# Substitutions in a minibinder against a DUF2384 protein

The target is a DUF2384 domain-containing protein from Oceanospirillaceae.

Target sequence: MNSNQKQGSEALAAINALFPEVDIMTPAGNLSAVRKGVSGEALRSIVNIVGERNLIAKTIGKDVSTLSKSYRLKRLSPIASDNLIGTLRVYVRAVMIYDSVDVAKEWMNTSIPALGGEIPISLLDTHAGRELVNLTLRKIESGEYV

Starting binder: SPTIEEAEELKEKIIELLSKEVSKEEVKVYKRLLALMIYGMPSQAKKVKKILKKLEKKESKEIRKLFKKLFKVYDKL

Here is the predicted structure of the unmutated complex.
Amino acid sequence: MNSNQKQGSEALAAINALFPEVDIMTPAGNLSAVRKGVSGEALRSIVNIVGERNLIAKTIGKDVSTLSKSYRLKRLSPIASDNLIGTLRVYVRAVMIYDSVDVAKEWMNTSIPALGGEIPISLLDTHAGRELVNLTLRKIESGEYV
Amino acid sequence: SPTIEEAEELKEKIIELLSKEVSKEEVKVYKRLLALMIYGMPSQAKKVKKILKKLEKKESKEIRKLFKKLFKVYDKL
């Protein structure tokens, strides 16, 4: 296992630890996590694991300059939780497909011709944008090899 | 985008012909490389295109003709 694969595995494990009773990558686990609501502590952990402070702030409807105020919340709103988990699921999928946090982040921050020149990270703040990015990632995944 | 749709259609035709002419393992390699060229980030896609240009030279005339069309469509992206 090379260092990029180990880094990817560690990041995914840290995210899974935030949702210990469900697999957020399944529809049922996604729904359960959204209904429970994401805690401010989990939000802090997601920011530390993923980075991408501007994306995360926008996803939950906050200014990046005040994002840390949300760390004290018992629970994010249902809408913010839904959006955050949706964005997190895209991140997890990209890391799984590329088996590298660095490569996945590069792809997400690059203009992609298949997305009409859009930058994937800029599309993740809406459900429709996340669906387009997920479709594109699934196209890359379809040729999987070990 | 009509250009991405055309690229995807050419990829599907290429894979269909390859499935009849080369091993299942070789088809898997081509599927991955083609997906990375079409849907990957440009820096990676450029490297993958070079690899594909080398690999497809060994294939039948019909397959090479489709690759030539696909590379032209890709260059317009």

All structures and binding effects here are computed predictions, not experimental findings.

## Lysine 31 to tyrosine and tyrosine 39 to serine

What verdict describes the predicted effect of these substitutions in the binder's second helix? Decline. The mutant falls far below the reference, the best design so far and for now the starting binder.

The binder's Lys31 only grazes the target's Gly143, but Tyr39 lies against the target's Ala114, Thr136, Lys139 and Ile140 and makes a backbone hydrogen bond to Trp107. The mutant has no reliable docked structure. Losing the ring is a plausible cause, though either substitution could contribute.

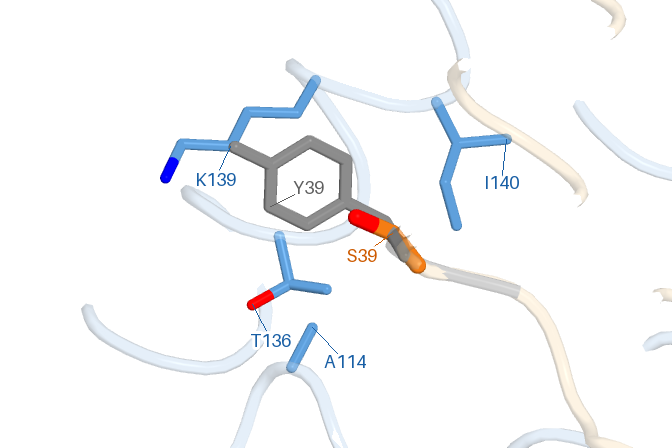
Tyrosine 39 to serine, with the old side chain gray, the new one orange and the target's Ala114, Thr136, Lys139 and Ile140 blue. In every panel, a dashed line is a polar contact in that particular model; the text counts only contacts that most of the models share.

## Alanine 35 to methionine

Is methionine at this second-helix position predicted to make a better binder? No, a worse one. Alanine sits lightly by the target's Lys139 and Ile140, while methionine reaches Lys139 and Gly143. The added contact does not help, perhaps because space is tight.

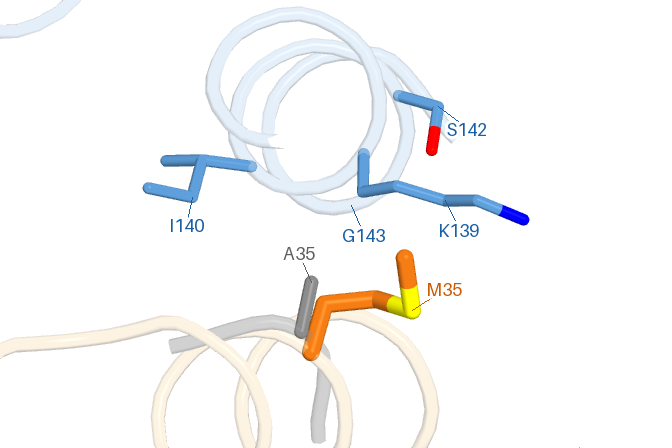
Alanine 35 to methionine, near the target's Lys139, Ile140 and Gly143.

## Alanine 35 to isoleucine

Does the model give gain, loss or no change with a branched side chain here? Loss. Isoleucine presses on the target's Ile140, which alanine only brushes, and the binder's Lys31 and Pro42 pick up the target's Val146 and Thr110. Again, a small residue seems to fit better.

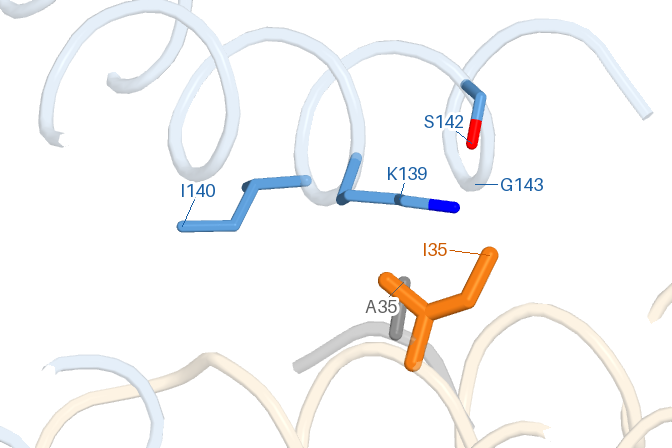
Alanine 35 to isoleucine, near the target's Lys139 and Ile140.

## Isoleucine 4 to valine

What is the predicted consequence of shortening this first-helix residue? None. Both side chains rest on the target's Ala114, so the extra carbon appears dispensable. The reference keeps isoleucine.

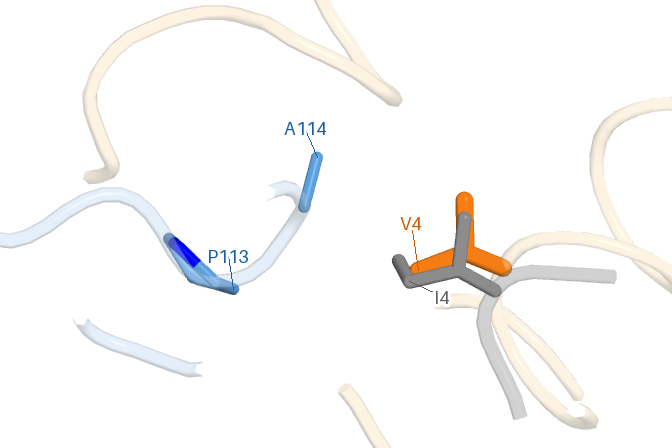
Isoleucine 4 to valine, beside the target's Pro113 and Ala114.

## Proline 42 to serine

Is serine at the start of the binder's third helix expected to bind better? No, far worse. Proline lies against the target's Pro113, while the mutant cannot be placed with confidence. Serine may give up both a nonpolar contact and the rigidity that shapes this turn.

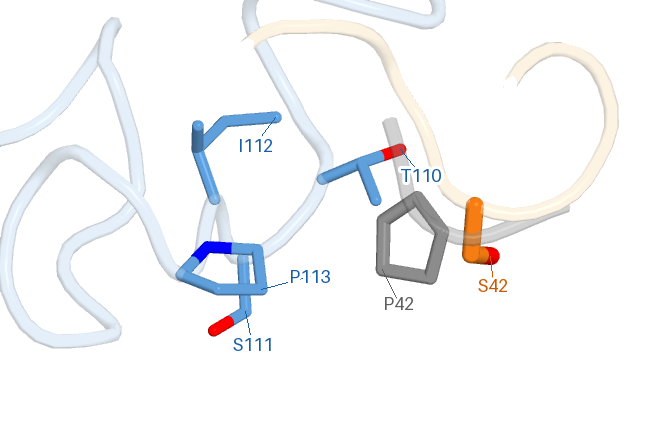
Proline 42 to serine, beside the target's Thr110, Ser111, Ile112 and Pro113.

## Arginine 32 to glutamine and tyrosine 39 to phenylalanine

Is gain, loss or no change predicted for this second-helix pair? No change, so neither is kept. Arg32 hydrogen-bonds to the backbone of the target's Ile140 and touches Gly143 and Tyr145, whereas glutamine makes no lasting contact. Phenylalanine preserves the contacts of the binder's Tyr39. In this mutant, the arginine's contacts appear expendable.

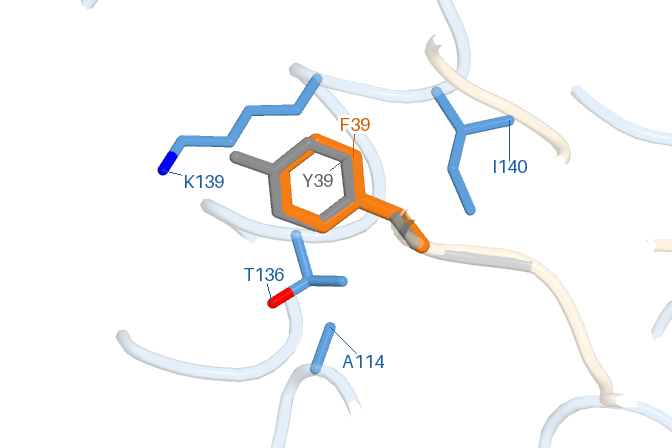
Tyrosine 39 to phenylalanine, among the target's Ala114, Thr136, Lys139 and Ile140.

## Tyrosine 39 to arginine and serine 43 to alanine

Which word sums up the modelled effect of these substitutions? Decline. It is a steep one, with no dependable binding pose. Ser43, in the binder's third helix, hardly meets the target's Glu106, so suspicion falls on replacing the well-packed ring with a flexible, charged chain near the target's Lys139. The paired test cannot confirm that.

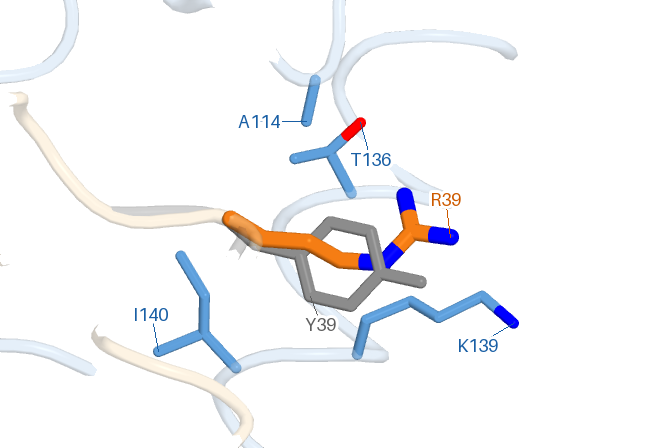
Tyrosine 39 to arginine, laid onto the earlier design's pose by the target's Ala114, Thr136, Lys139 and Ile140.

## Alanine 35 to leucine and glycine 40 to isoleucine

Is this bulkier mutant predicted to be the better binder? No, it is far worse, and no convincing complex forms. The binder's Ala35 skims the target's Lys139 and Ile140, and Gly40, in the following loop, skims Tyr98, Trp107 and Ile112. Either substitution could crowd the interface, and losing glycine may also strain the loop.

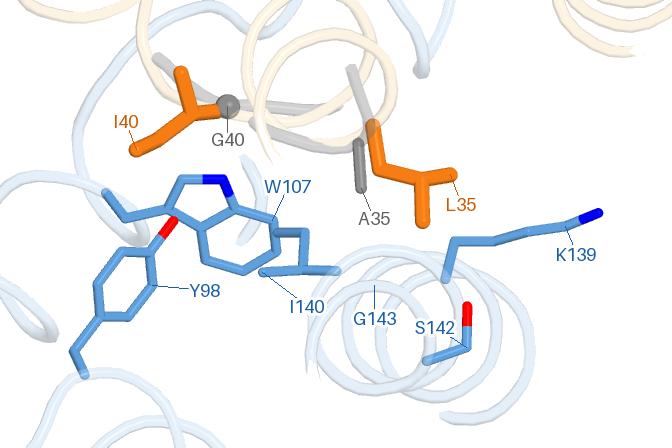
Glycine 40 to isoleucine and alanine 35 to leucine, near the target's Tyr98, Trp107, Lys139 and Ile140.

## Tyrosine 39 to phenylalanine

Does this substitution alone bring a computed gain, loss or no change? No change, and tyrosine stays. Phenylalanine keeps the same packing and the backbone bond to the target's Trp107, while the binder's Ala35 settles against the target's Ile140. In this reference, the ring seems to matter more than the hydroxyl.

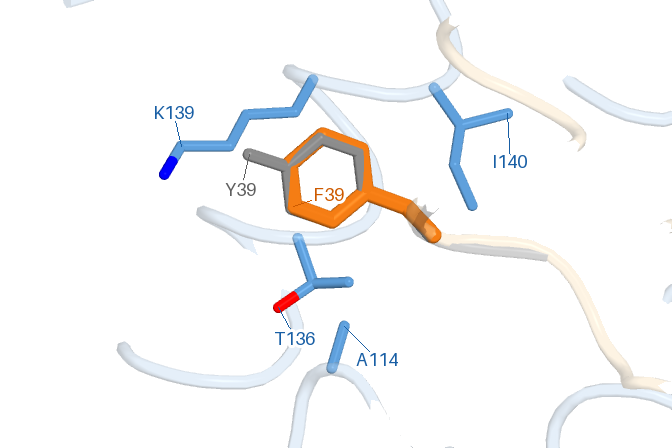
Tyrosine 39 to phenylalanine, with the target's Ala114, Thr136, Lys139 and Ile140.

## Methionine 41 to threonine

What verdict fits the predicted effect of this loop substitution? Improvement. The mutant becomes the reference.

Methionine covers the target's Glu106, Trp107 and Thr110, and threonine trades Glu106 for Ile112. The binder's Leu36 now packs against the target's Tyr98, Gln44 hydrogen-bonds to that tyrosine, and Arg32 bonds to the backbone of the target's Ile97. The salt bridge from the binder's Glu8 to the target's Lys139 is lost. The shorter side chain may let the binder seat more snugly.

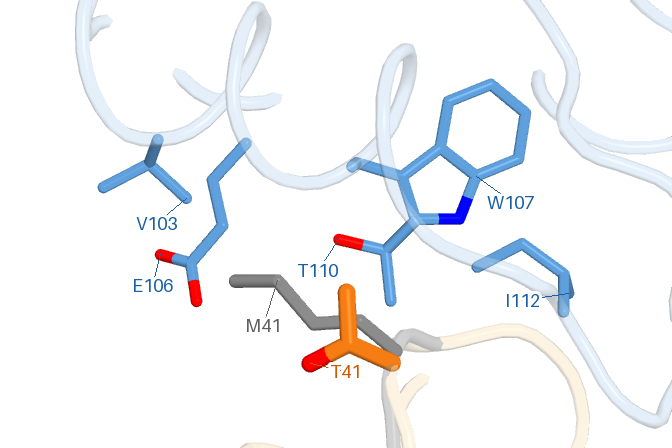
Methionine 41 to threonine, by the target's Glu106, Trp107, Thr110 and Ile112.

## Lysine 11 to serine and isoleucine 15 to valine

Is this first-helix mutant expected to bind better? Yes, and both substitutions pass into the reference.

Neither old residue holds a contact, nor does Val15, but Ser11 touches and hydrogen-bonds to the target's Tyr145. The binder's Glu12 and the backbone of Ala35 also engage that tyrosine, and Glu8 regains its salt bridge. Serine may make room for the ring, though valine's share is not isolated.

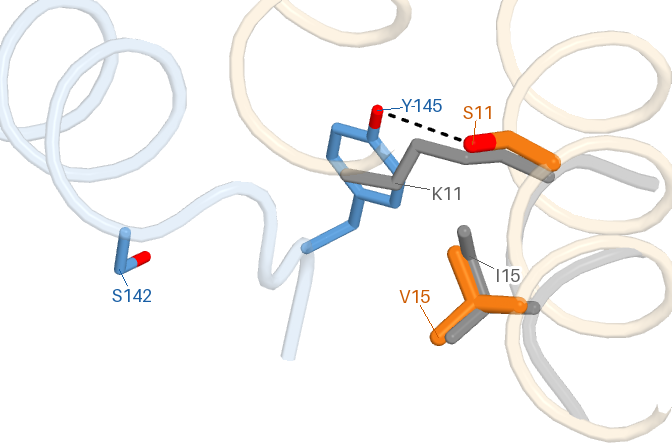
Lysine 11 to serine and isoleucine 15 to valine, with the target's Ser142 and Tyr145.

## Glutamate 12 to lysine and threonine 41 to methionine

Gain, loss or no change in predicted binding from this pair? Loss. Lys12 keeps glutamate's contact with the target's Tyr145 and adds Val146, while Met41 swaps Ile112 back for Glu106. The binder's Leu36 leaves the target's Tyr98, and hydrogen bonds from the binder's Ala35 to Tyr145 and Tyr39 to Lys139 disappear. Undoing the threonine could explain this, but lysine may contribute.

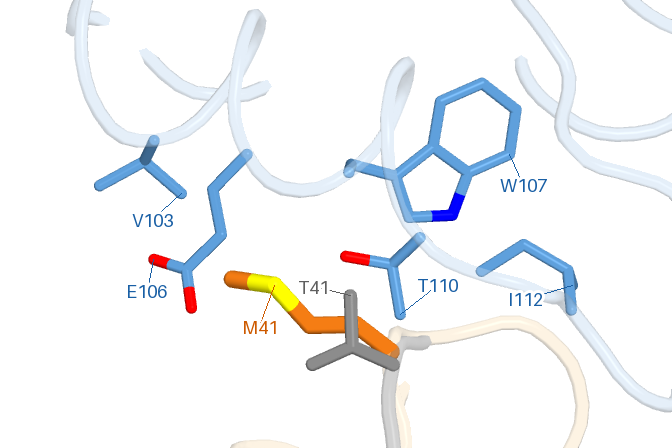
Threonine 41 to methionine, by the target's Glu106, Trp107, Thr110 and Ile112.

## Threonine 41 to isoleucine

How would one word describe the modelled effect of isoleucine in this loop? Decline. It meets the target's Glu106 and Trp107 but gives up Thr110 and Ile112. The binder's Glu8, Leu36 and Tyr39 also lose contacts. Isoleucine branches as threonine does, so threonine's advantage probably lies in its smaller size or its hydroxyl.

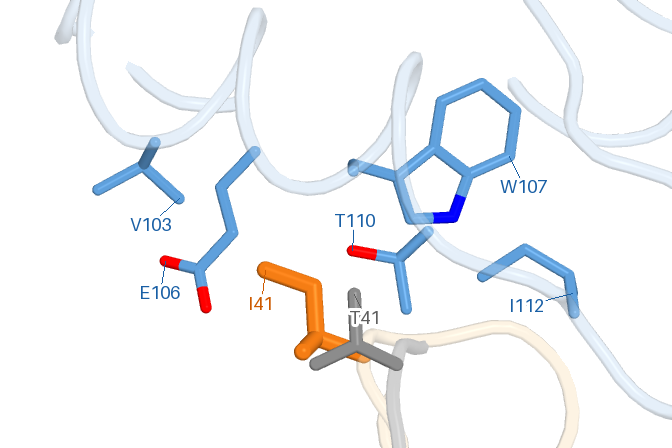
Threonine 41 to isoleucine, by the target's Glu106, Trp107, Thr110 and Ile112.

## Arginine 32 to histidine

Is histidine at this second-helix position predicted to bind better? No, worse. Arginine reaches the backbone of the target's Ile97, while the shorter histidine only grazes Ile140, and the binder's Tyr39 loses its bond to the target's Lys139. Glutamine was tolerated before the Ile97 bond appeared, so arginine's value may depend on how the binder sits.

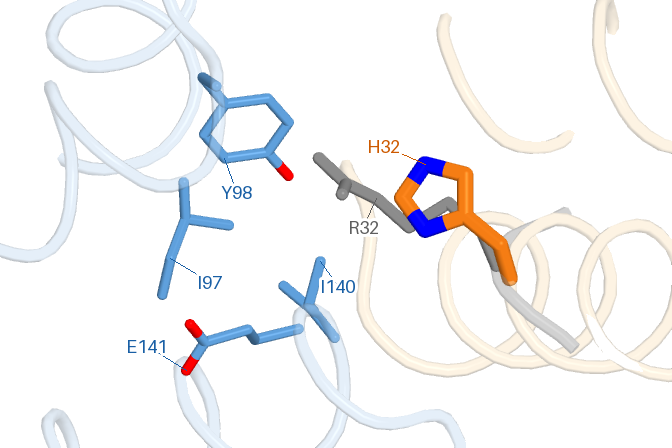
Arginine 32 to histidine, near the target's Ile97, Tyr98, Ile140 and Glu141.

## Glutamate 12 to threonine

Does the model predict gain, loss or no change from this first-helix substitution? Gain, and threonine joins the reference. Glutamate lies against the target's Tyr145, which threonine scarcely touches, so the contacts do not explain the result.

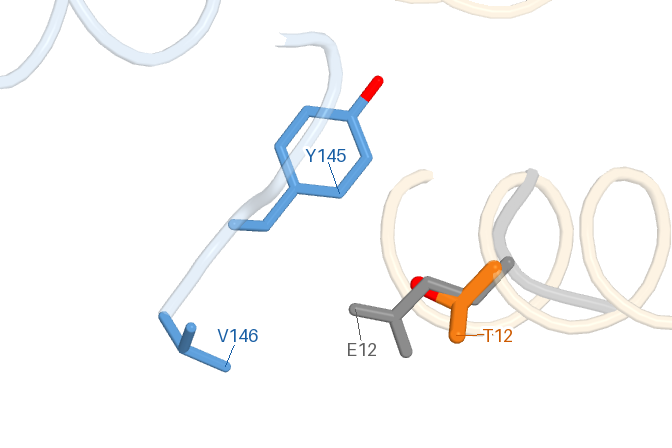
Glutamate 12 to threonine, beside the target's Tyr145 and Val146.

## Isoleucine 38 to glutamine

What word captures the predicted effect of this second-helix substitution? Decline. The drop is large, although isoleucine only brushes the target's Ala114 and Tyr145, and glutamine still brushes Ala114.

The binder's Arg32 gains a bond to the backbone of the target's Ile140, but Glu8 loses its salt bridge, and Lys31 and Ala35 lose packing on the target's Glu144 and Tyr145. The nonpolar isoleucine may support the binder structure that positions these residues.

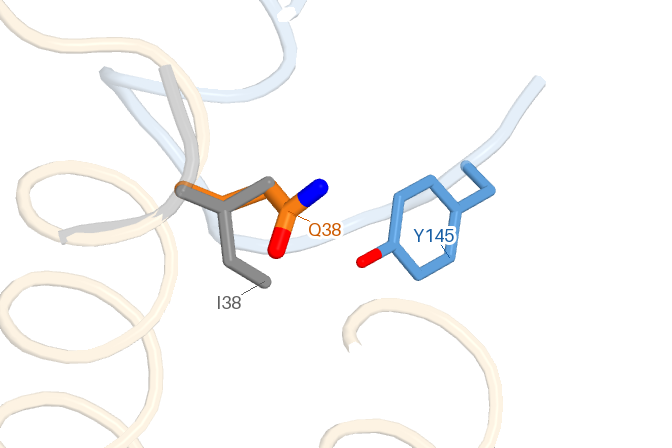
Isoleucine 38 to glutamine, near the target's Tyr145.

## Lysine 31 to tyrosine

Is tyrosine here, on its own, expected to make the better binder? No, a far worse one. The binder's Lys31 now lies along the target's Gly143 and Glu144 and forms a salt bridge with the latter. Uncharged tyrosine moves onto Ser142 and Gly143 instead.

The binder's Arg32 gains a bond to the backbone of the target's Ile140, but Glu8 and Ser11 let go of the target's Tyr145. The lysine probably helps hold this end of the target in place.

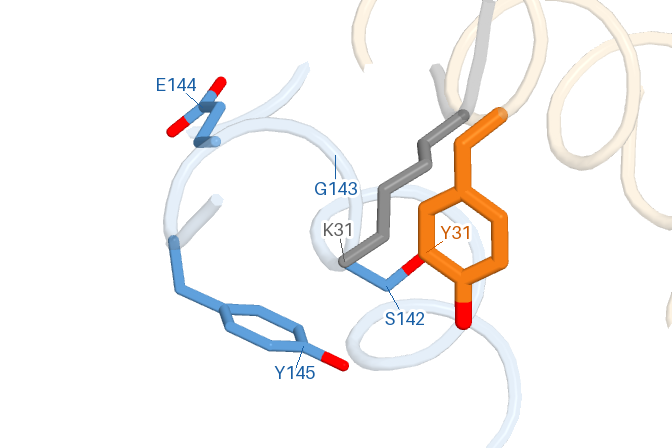
Lysine 31 to tyrosine, by the target's Ser142, Gly143, Glu144 and Tyr145.

## What this target wants from a binder

The best design carries lysine 11 to serine, glutamate 12 to threonine, isoleucine 15 to valine and methionine 41 to threonine. It is predicted to bind far better than the starting binder, with a confidently modelled interface.

Final binder: SPTIEEAEELSTKIVELLSKEVSKEEVKVYKRLLALMIYGTPSQAKKVKKILKKLEKKESKEIRKLFKKLFKVYDKL

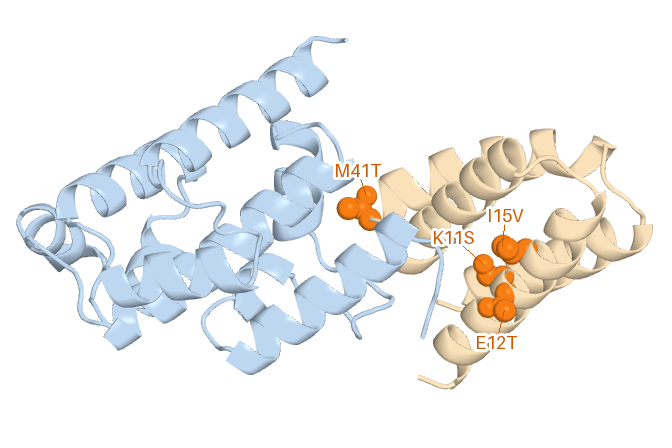
The final complex, with the target pale blue, the binder pale orange and the side chains that differ from the start as orange spheres.

The predictions favor an aromatic ring at binder position 39, against the target's Ala114, Thr136, Lys139 and Ile140. Just beyond it, they favor compact Thr41 against Trp107, Thr110 and Ile112, and Pro42 against Pro113. The binder's Leu36 and Gln44 meet the target's Tyr98, though neither was varied.

Around the target's Tyr145, the predictions favor small binder residues: Ser11 (tested only with Val15), Thr12 and Ala35. Charged side chains flank this patch, with the binder's Glu8 pairing with Lys139, Lys31 with Glu144, and Arg32 reaching the backbone of Ile97.

They weigh against extra bulk at binder positions 35 and 41, tyrosine at 31, histidine at 32, glutamine at 38 and serine at 42. Losing the ring at 39 or enlarging Gly40 also looks risky, although each was tried only alongside another substitution.